Scientist: The target is MoaE, a molybdenum cofactor biosynthesis protein from Bdellovibrio: MGFIHCEITHEVLSPAKSWDLLQNNTQGAIIWFLGNVRDHNEGQKVTAITYEGISVLGENTLKKICEECHDKWGPDLDFVVVHRVGTLLVGETSIIIGVASPHRVAAYESSRYIIEQIKLRLPIWKKEHYASGKEAWLRGNSLNG

The starting design is an 86-residue minibinder: NKEKFDKGINLLKKLKELFDGNQDWLRAVYFMIKSLNTKTPDELRDELKKAGFPDKQVDGTVEVFKAFRKLGITKKEADEIIMKVQ

In silico complex, binder last:
């Protein structure tokens, strides 16, 4: 059974740490997704995004999503999924998803599945802060929009 | 205790029904839980309206909030109850 690391943290995310967790000489393909805070949304200038949610449920949800990938694409997949919560400035990374697989097709399919299931199931929501001083909770879970 | 948890589970299951499977009932529950020791029912209602929930869902969430407080459900216990409802 492959390695699964799922974490929701207030700490700044480190791609280097995630890379180190996913090192496995039996794997031939690694796919990475990094979600960063952008400086605009729907024509408005964004200054920050606050991510909040139910962390214990969130970590369990991420783990279940990765386990579903083992059922669908094989037991030899390794996963790192780390989501940051708190108030993040433009350019900061909110999520890192790493998938390592013996074959690239399973890596791509699993990465896509994890992203889409997070949009539907992860109990983390975002509040955008605008240059105007206004704030708004966005509809949908993290990665939506 | 067990009776308190069972009541909490039933309250959340009924609340979930107000969201017709296509709704973010967990988001409403999140607002409720973070408010348990810090906000009045009216303050929670205002926050839920600003977050875009329709009136029926706002009303149901506020009623569960009041019931959770009456039962003495803590934030940690509420997290456990949510896990059971999932």
């Amino acid at each position: 059974m492959g390695f699964i690391h799922c974490e929701i943290t207030h700490e700044v995310l480190s791609p280097a740490k995630s890379w180190d967790l996913l090192q496995n000489n039996t794997q031939g393909a690694i796919i990475w997704f990094l979600g960063n805070v952008r400086d605009h949304n729907e024509g408005q200038k964004v200054t920050a995004i606050t991510y909040e949610g139910i962390s214990v449920l969130g970590e369990n949800t991420l783990k279940k999503i990765c386990e579903e990938c083992h059922d669908k694409w094989g037991p030899d997949l390794d996963f790192v999924v780390v989501h940051r919560v708190g108030t993040l400035l433009v350019g900061e990374t909110s999520i890192i998803i790493g998938v390592a697989s013996p074959h690239r097709v399973a890596a791509y399919e699993s990465s896509r599945y994890i992203i889409e299931q997070i949009k539907l199931r992860l109990p983390i929501w975002k509040k955008e802060h605008y240059a105007s001083g206004k704030e708004a909770w966005l509809r949908g879970n993290s990665l939506n929009g | 205790n067990k009776e308190k948890f069972d009541k909490g589970i039933n309250l959340l299951k009924k609340l979930k029904e107000l969201f017709d499977g296509n709704q973010d009932w967990l988001r409403a529950v999140y607002f409720m839980i973070k408010s348990l020791n810090t906000k009045t029912p009216d303050e929670l209602r205002d926050e839920l309206k600003k977050a875009g929930f329709p009136d029926k869902q706002v009303d149901g969430t506020v009623e569960v909030f009041k019931a959770f407080r009456k039962l003495g459900i803590t934030k940690k216990e509420a997290d456990e109850i949510i896990m059971k409802v999932q």

Where do they meet?

Colleague: The target site spans helical V56, L57 and N60, strand residues E52, G53, W125 and W137, and loop residue I54. The binder's helix 2 presents L26, R27, Y30, F31 and K34, joined by M83 in helix 5 and Q86 in a loop. All structures and changes in binding here are computed, not measured.

Scientist: Each step modifies the baseline, the best binder so far. What happens with R27->D, Y30->W and F31->L?

Colleague: They are predicted to weaken binding, so the baseline stays. Originally R27 and Y30 rest against target W125, Y30 hydrogen-bonds to target E52, and F31 meets target W137. The variant has no reliable modelled placement, so contacts cannot explain the loss.

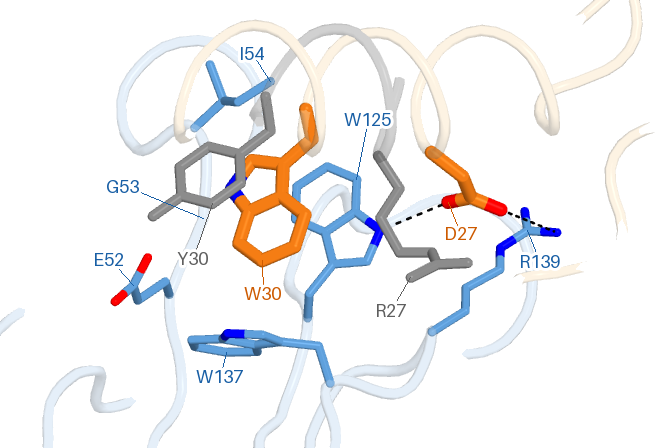
Binder Y30->W and R27->D near target E52, W125 and W137, with old side chains gray, new ones orange and target residues blue. The close-ups each come from a single predicted structure, whose polar contacts are dashed; the text counts only contacts that most of the models share.

Scientist: And F31->K alone?

Colleague: That is expected to reduce affinity. The phenylalanine lies against target W137, whereas lysine only grazes it. A flexible, charged chain probably covers the indole poorly, and a new hydrogen bond from binder Q23 to target W125 does not compensate.

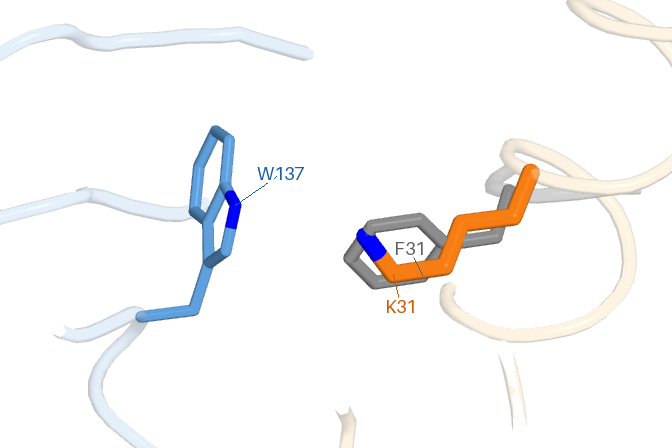
Binder F31->K beside target W137.

Scientist: What about Y30->R, K34->L and M83->F?

Colleague: This variant is predicted to bind far more weakly and cannot be placed with confidence. In the baseline, Y30 and K34 both engage target E52, while M83 lies across target V56, L57 and N60. Leucine cannot keep lysine's salt bridge, though its share of the loss is unknown.

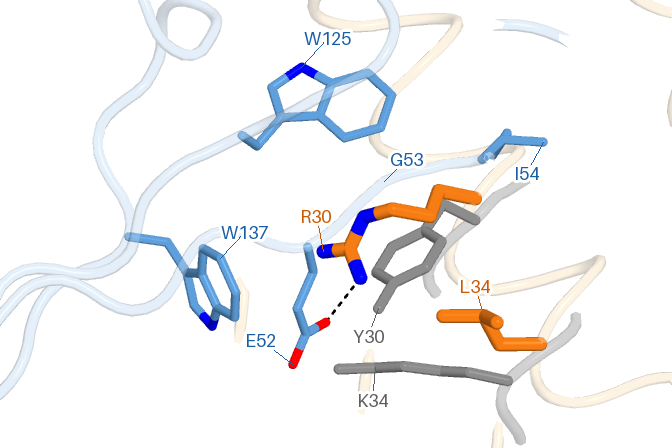
Binder Y30->R and K34->L near target E52, I54 and W125.

Scientist: Does N1->S make a difference?

Colleague: Predicted binding is about the same, and N1 stays. Neither residue makes lasting contact with the target from this terminal loop.

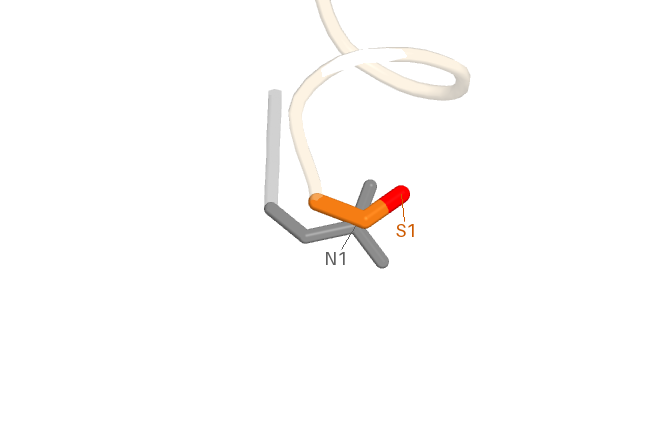
Binder N1->S, with no target residue close enough to draw.

Scientist: How does M83->R fare?

Colleague: It is predicted to weaken binding. Methionine fits against target V56, L57 and N60, but arginine loses L57 and only brushes the other two. This largely nonpolar patch seems a poor home for a charged group.

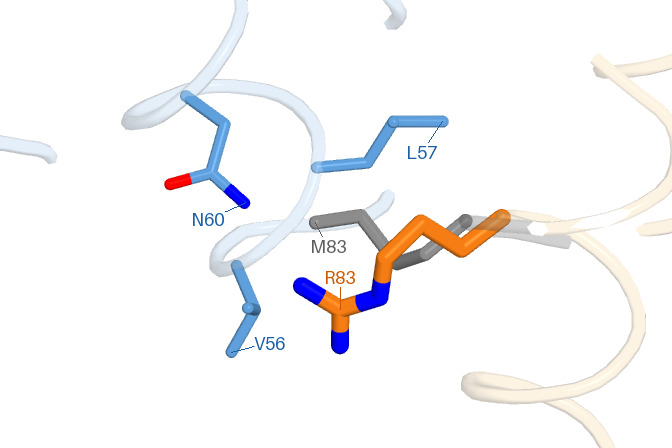
Binder M83->R beside target V56, L57 and N60.

Scientist: What does Y30->H do?

Colleague: It is expected to enhance affinity, and H30 enters the baseline. Like tyrosine, histidine hydrogen-bonds to target E52 and sits against target E52, G53, I54 and W125. Elsewhere, binder Q23 gains contact with target N141, and binder L26 with target I54. Perhaps the smaller ring lets helix 2 settle better while keeping the polar link.

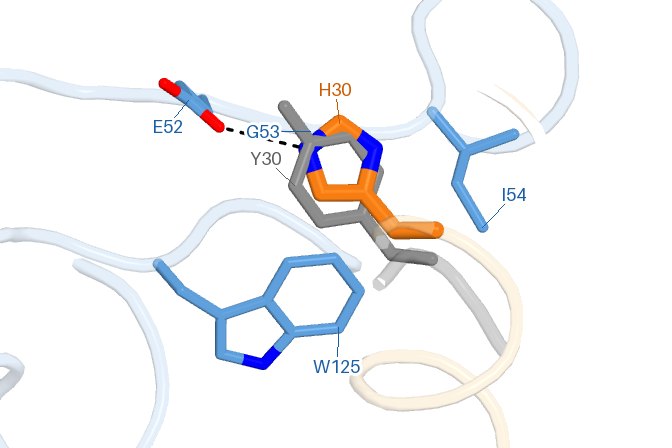
Binder Y30->H among target E52, G53, I54 and W125.

Scientist: And D79->H, in helix 5?

Colleague: The design is predicted to bind more weakly, so D79 stays. Either residue only skims target I54, which explains little. Farther off, binder Q23 trades target N141 for hydrogen bonds to target W125 and the L122 backbone, and binder L26 loses target I54. The effect may be indirect.

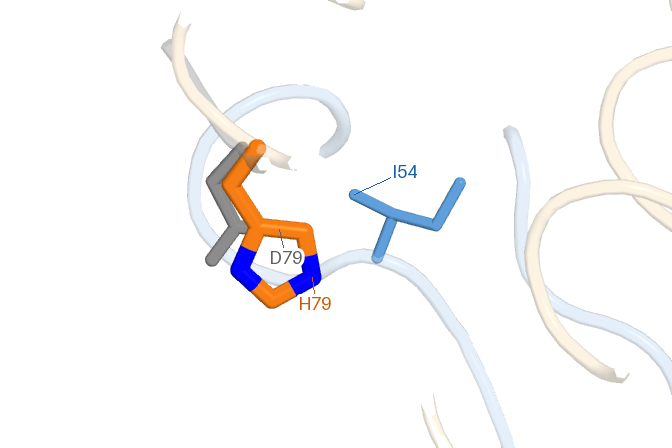
Binder D79->H beside target I54.

Scientist: What comes of F31->Y?

Colleague: That substitution is expected to reduce affinity. Tyrosine makes only marginal contact with target W137, and binder Q23 stops resting on target R121. The added hydroxyl may shift the ring, suggesting that being aromatic is not enough here.

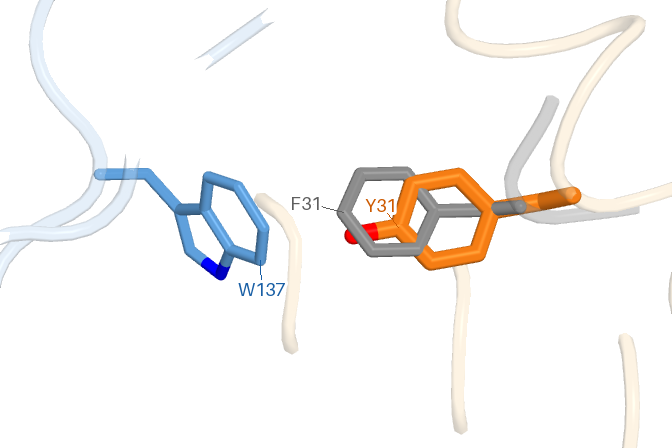
Binder F31->Y beside target W137.

Scientist: Suppose the step is L26->I, R27->D and K34->S?

Colleague: It is predicted to weaken binding greatly, with no dependable bound arrangement. Beforehand, L26 touches target I54, L57 and W125, R27 leans on that same tryptophan, and K34 pairs with target E52. Removing two positive charges and adding a negative one may hurt, but no substitution is isolated.

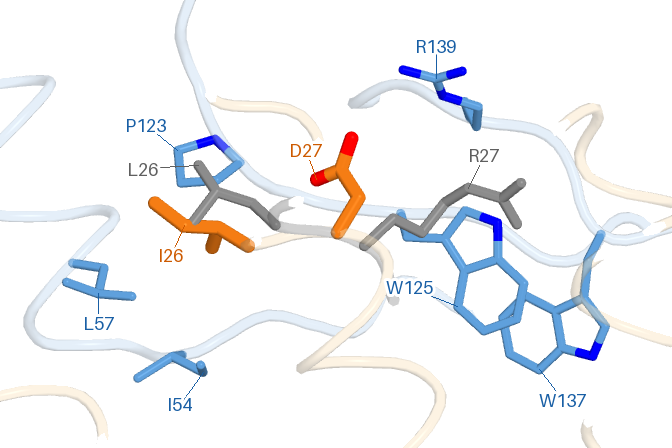
Binder L26->I and R27->D near target I54, L57, W125 and W137.

Scientist: How about G21->K, Q23->M and R27->F?

Colleague: Together they are predicted to strengthen binding, and all three join the baseline. In helix 2, Q23 hydrogen-bonds to target N141 and the R121 backbone; methionine instead nestles against target L120, R121, L122, W125 and N141. F27 keeps arginine's contact with target W125 and adds W137. Broader nonpolar coverage plausibly outweighs the lost hydrogen bonds and binder L26's lost contact with target I54. Loop position 21 has no steady partner before or after, though the credit belongs to the set.

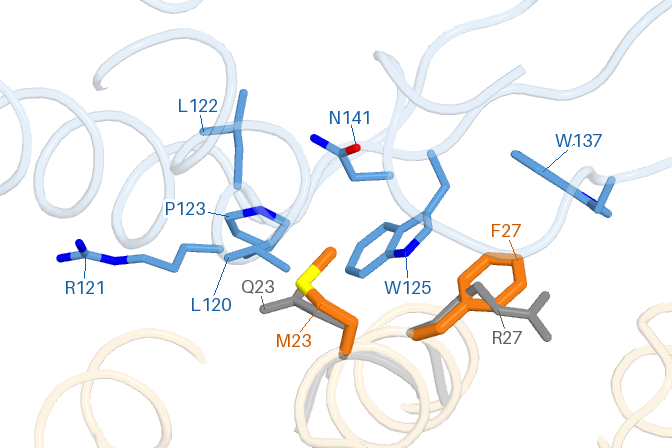
Binder Q23->M and R27->F near target L120, R121, L122, W125, W137 and N141.

Scientist: What follows from F31->L, K34->R and I82->V?

Colleague: They are expected to reduce affinity and are not kept. L31 still meets target W137. R34 retains the salt bridge to target E52 but lies near the positive target K127, where repulsion may cost something. V82 loses a faint contact with target L57, and binder M23 loses target N141. New hydrogen bonds to target W137 and R139 do not make up the difference.

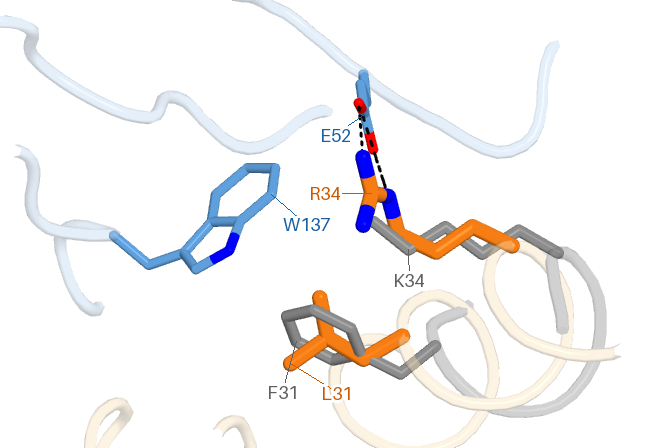
Binder K34->R and F31->L beside target E52 and W137.

Scientist: And L26->W, H30->Y and F31->Y?

Colleague: That combination is predicted to bind much more weakly. All three positions keep their partners, and W26 adds target I54, but binder M23 loses target N141 and binder M83 loses target N60. The bulkier rings may displace their neighbours. Earlier single substitutions also favor H30 and F31 over tyrosine.

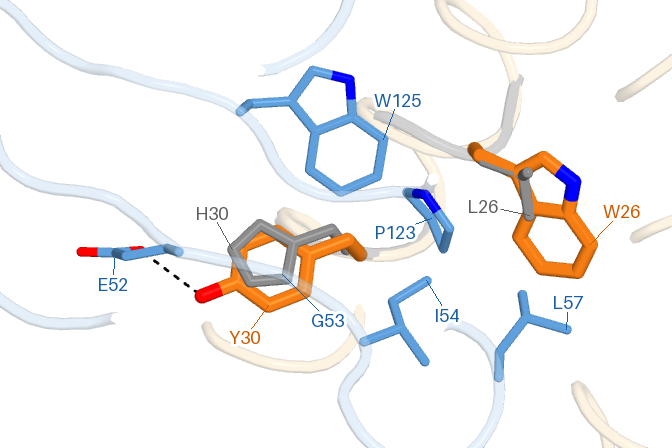
Binder H30->Y and L26->W near target E52, I54, L57 and W125.

Scientist: Where do L26->Y, H30->K and I82->V lead?

Colleague: They are expected to reduce affinity sharply, and no trustworthy complex emerges. Baseline L26 contacts target L57 and W125, H30 hydrogen-bonds to target E52, and I82 is peripheral. Disturbing two central residues on adjacent helical turns may be the trouble.

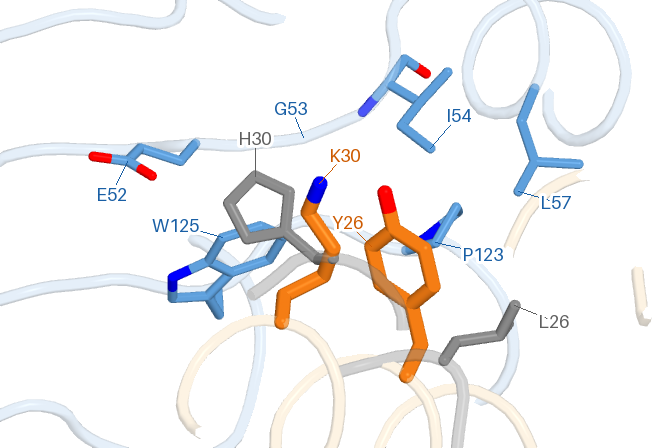
Binder L26->Y and H30->K near target E52, I54, L57 and W125.

Scientist: What about M23->I, K34->Q and M83->L?

Colleague: This step is predicted to weaken binding substantially. I23 reaches only target P123 and W125, neutral Q34 gives up the salt bridge to target E52, and L83 keeps only target L57. Binder H30 also loses target G53. The branched replacements seem to lack methionine's reach, although their effects cannot be separated from the lost charge.

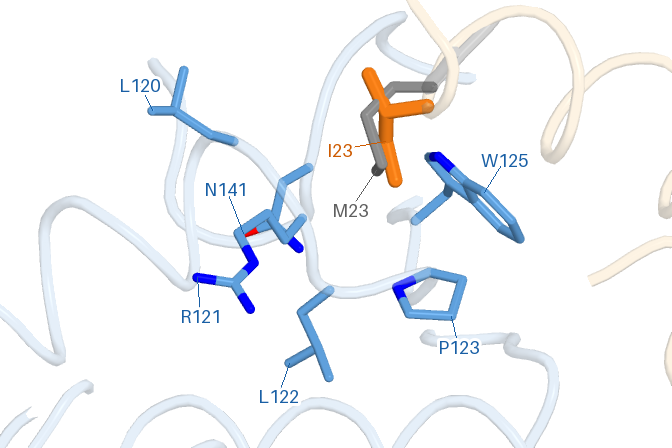
Binder M23->I near target L120, R121, P123 and W125.

Scientist: How do L26->Q, K34->R and M83->H turn out?

Colleague: The result is predicted to bind far more weakly, and its position on the target is uncertain. L26 and M83 both cover target L57 in the baseline, so more polar replacements may suit that surface badly.

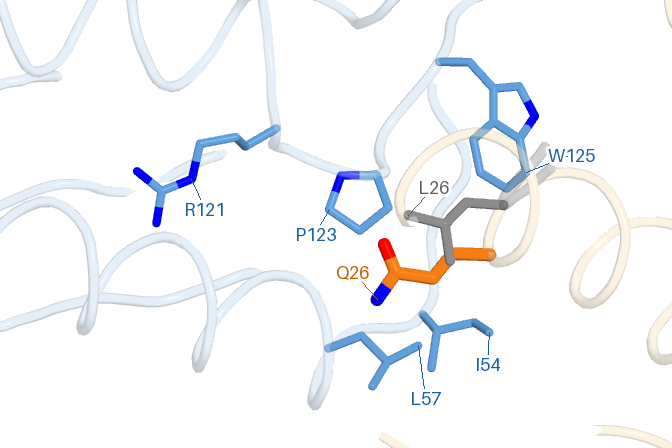
Binder L26->Q near target I54, L57 and W125.

Scientist: And D6->N, in helix 1?

Colleague: Expected affinity is essentially unchanged, so D6 remains. Neither side chain steadily touches the target, which probably explains why removing the charge matters little.

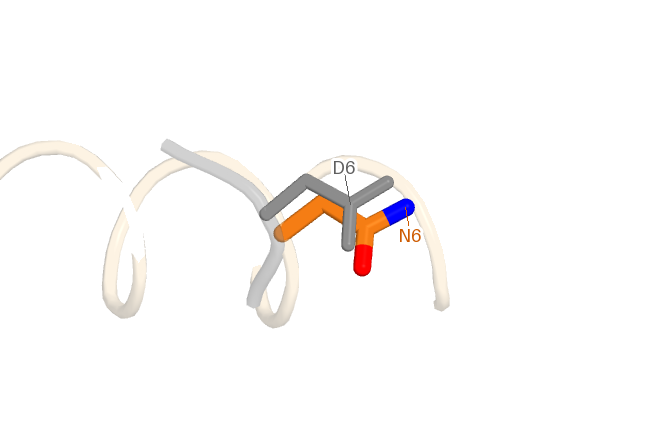
Binder D6->N, with no target residue near enough to show.

Scientist: What is the effect of D24->Q, H30->M and F31->V?

Colleague: They are predicted to weaken binding. Q24 forfeits a salt bridge from helix 2 to target R139. M30 keeps histidine's neighbours but lacks its hydrogen bond to target E52, and the short V31 no longer holds target W137. Binder M23 also loses target L120 and L122. These losses apparently outweigh contacts gained elsewhere with target I54 and R139.

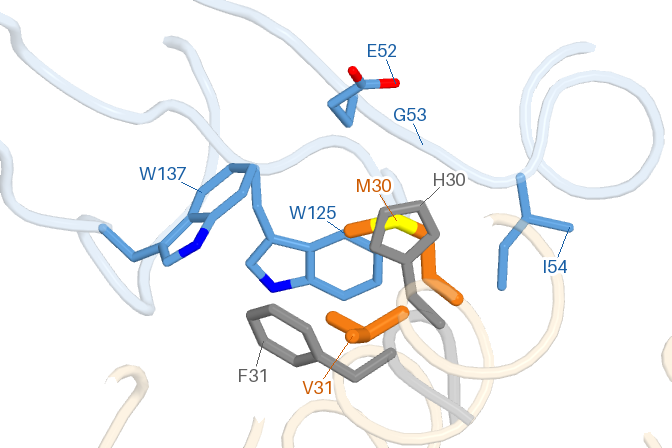
Binder H30->M and F31->V near target E52, W125 and W137.

Scientist: What happens with L26->I, G52->F and F53->W?

Colleague: They are expected to reduce affinity greatly, leaving no credible bound model. In the baseline, the backbone of binder G52 hydrogen-bonds to target R139, which binder F53 lightly touches. This loop may need glycine's flexibility, but the change at L26 could also be responsible.

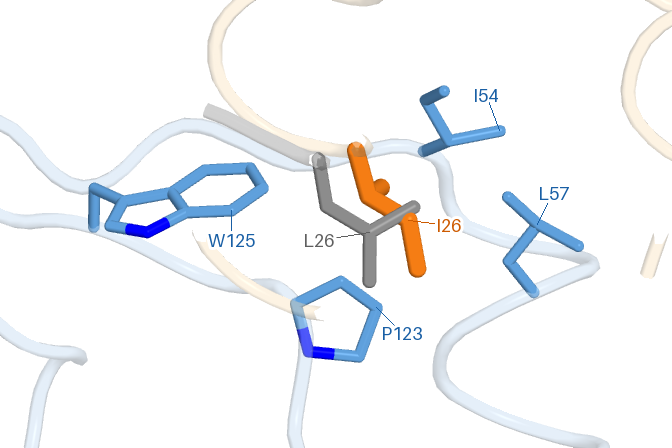
Binder L26->I near target I54, L57, P123 and W125.

Scientist: And M23->A, F53->Y and Q86->N?

Colleague: That design is predicted to bind much more weakly. Alanine reduces methionine's broad contact to a glancing touch on target W125. Y53 loses a marginal contact with target R139, while N86 keeps target L57. The biggest contact change is at binder position 23, a likely but unproven cause.

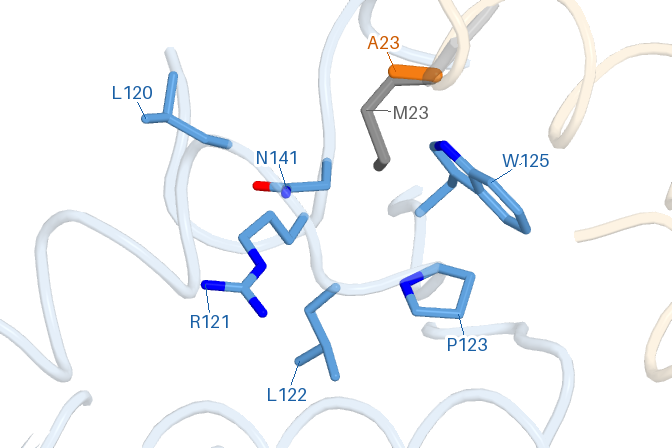
Binder M23->A near target L120, R121, L122, W125 and N141.

Scientist: Which design is best overall?

Colleague: The one carrying G21->K, Q23->M, R27->F and Y30->H. It has a confidently modelled interface and is predicted to bind far more tightly than the start: NKEKFDKGINLLKKLKELFDKNMDWLFAVHFMIKSLNTKTPDELRDELKKAGFPDKQVDGTVEVFKAFRKLGITKKEADEIIMKVQ

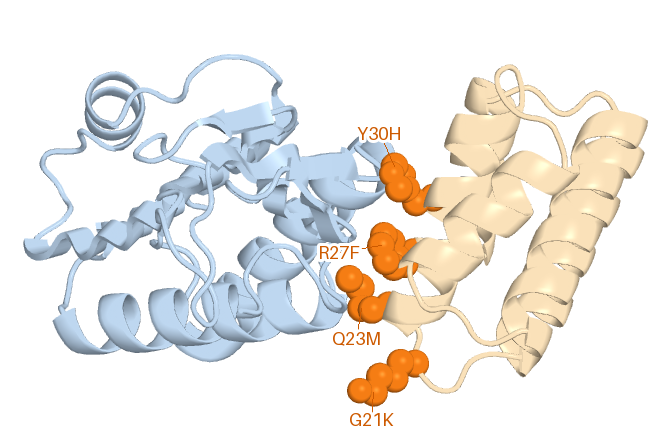
The final complex, with the target pale blue, the binder pale orange and side chains that differ from the start as orange spheres.

Scientist: So what does this target want from a binder?

Colleague: The predictions favor a helix that covers target W125 and W137 with nonpolar side chains: a long, flexible methionine at binder position 23, leucine at 26, and phenylalanines at 27 and 31. Binder M83 covers the neighbouring patch at target V56 and L57, helped by binder Q86. Polar partners complete the fit. Target E52 takes a hydrogen bond from the binder's compact H30 and a salt bridge from its K34, while target R139 pairs with the binder's D24 and G52 backbone.

Single substitutions argue against lysine or tyrosine at binder position 31, arginine at 83 and histidine at 79, and favor histidine over tyrosine at 30. The other preferences rest on combined substitutions and are less certain. There, the predictions favor leaving L26 alone, preserving both salt bridges, and avoiding short or branched replacements for the two interface methionines.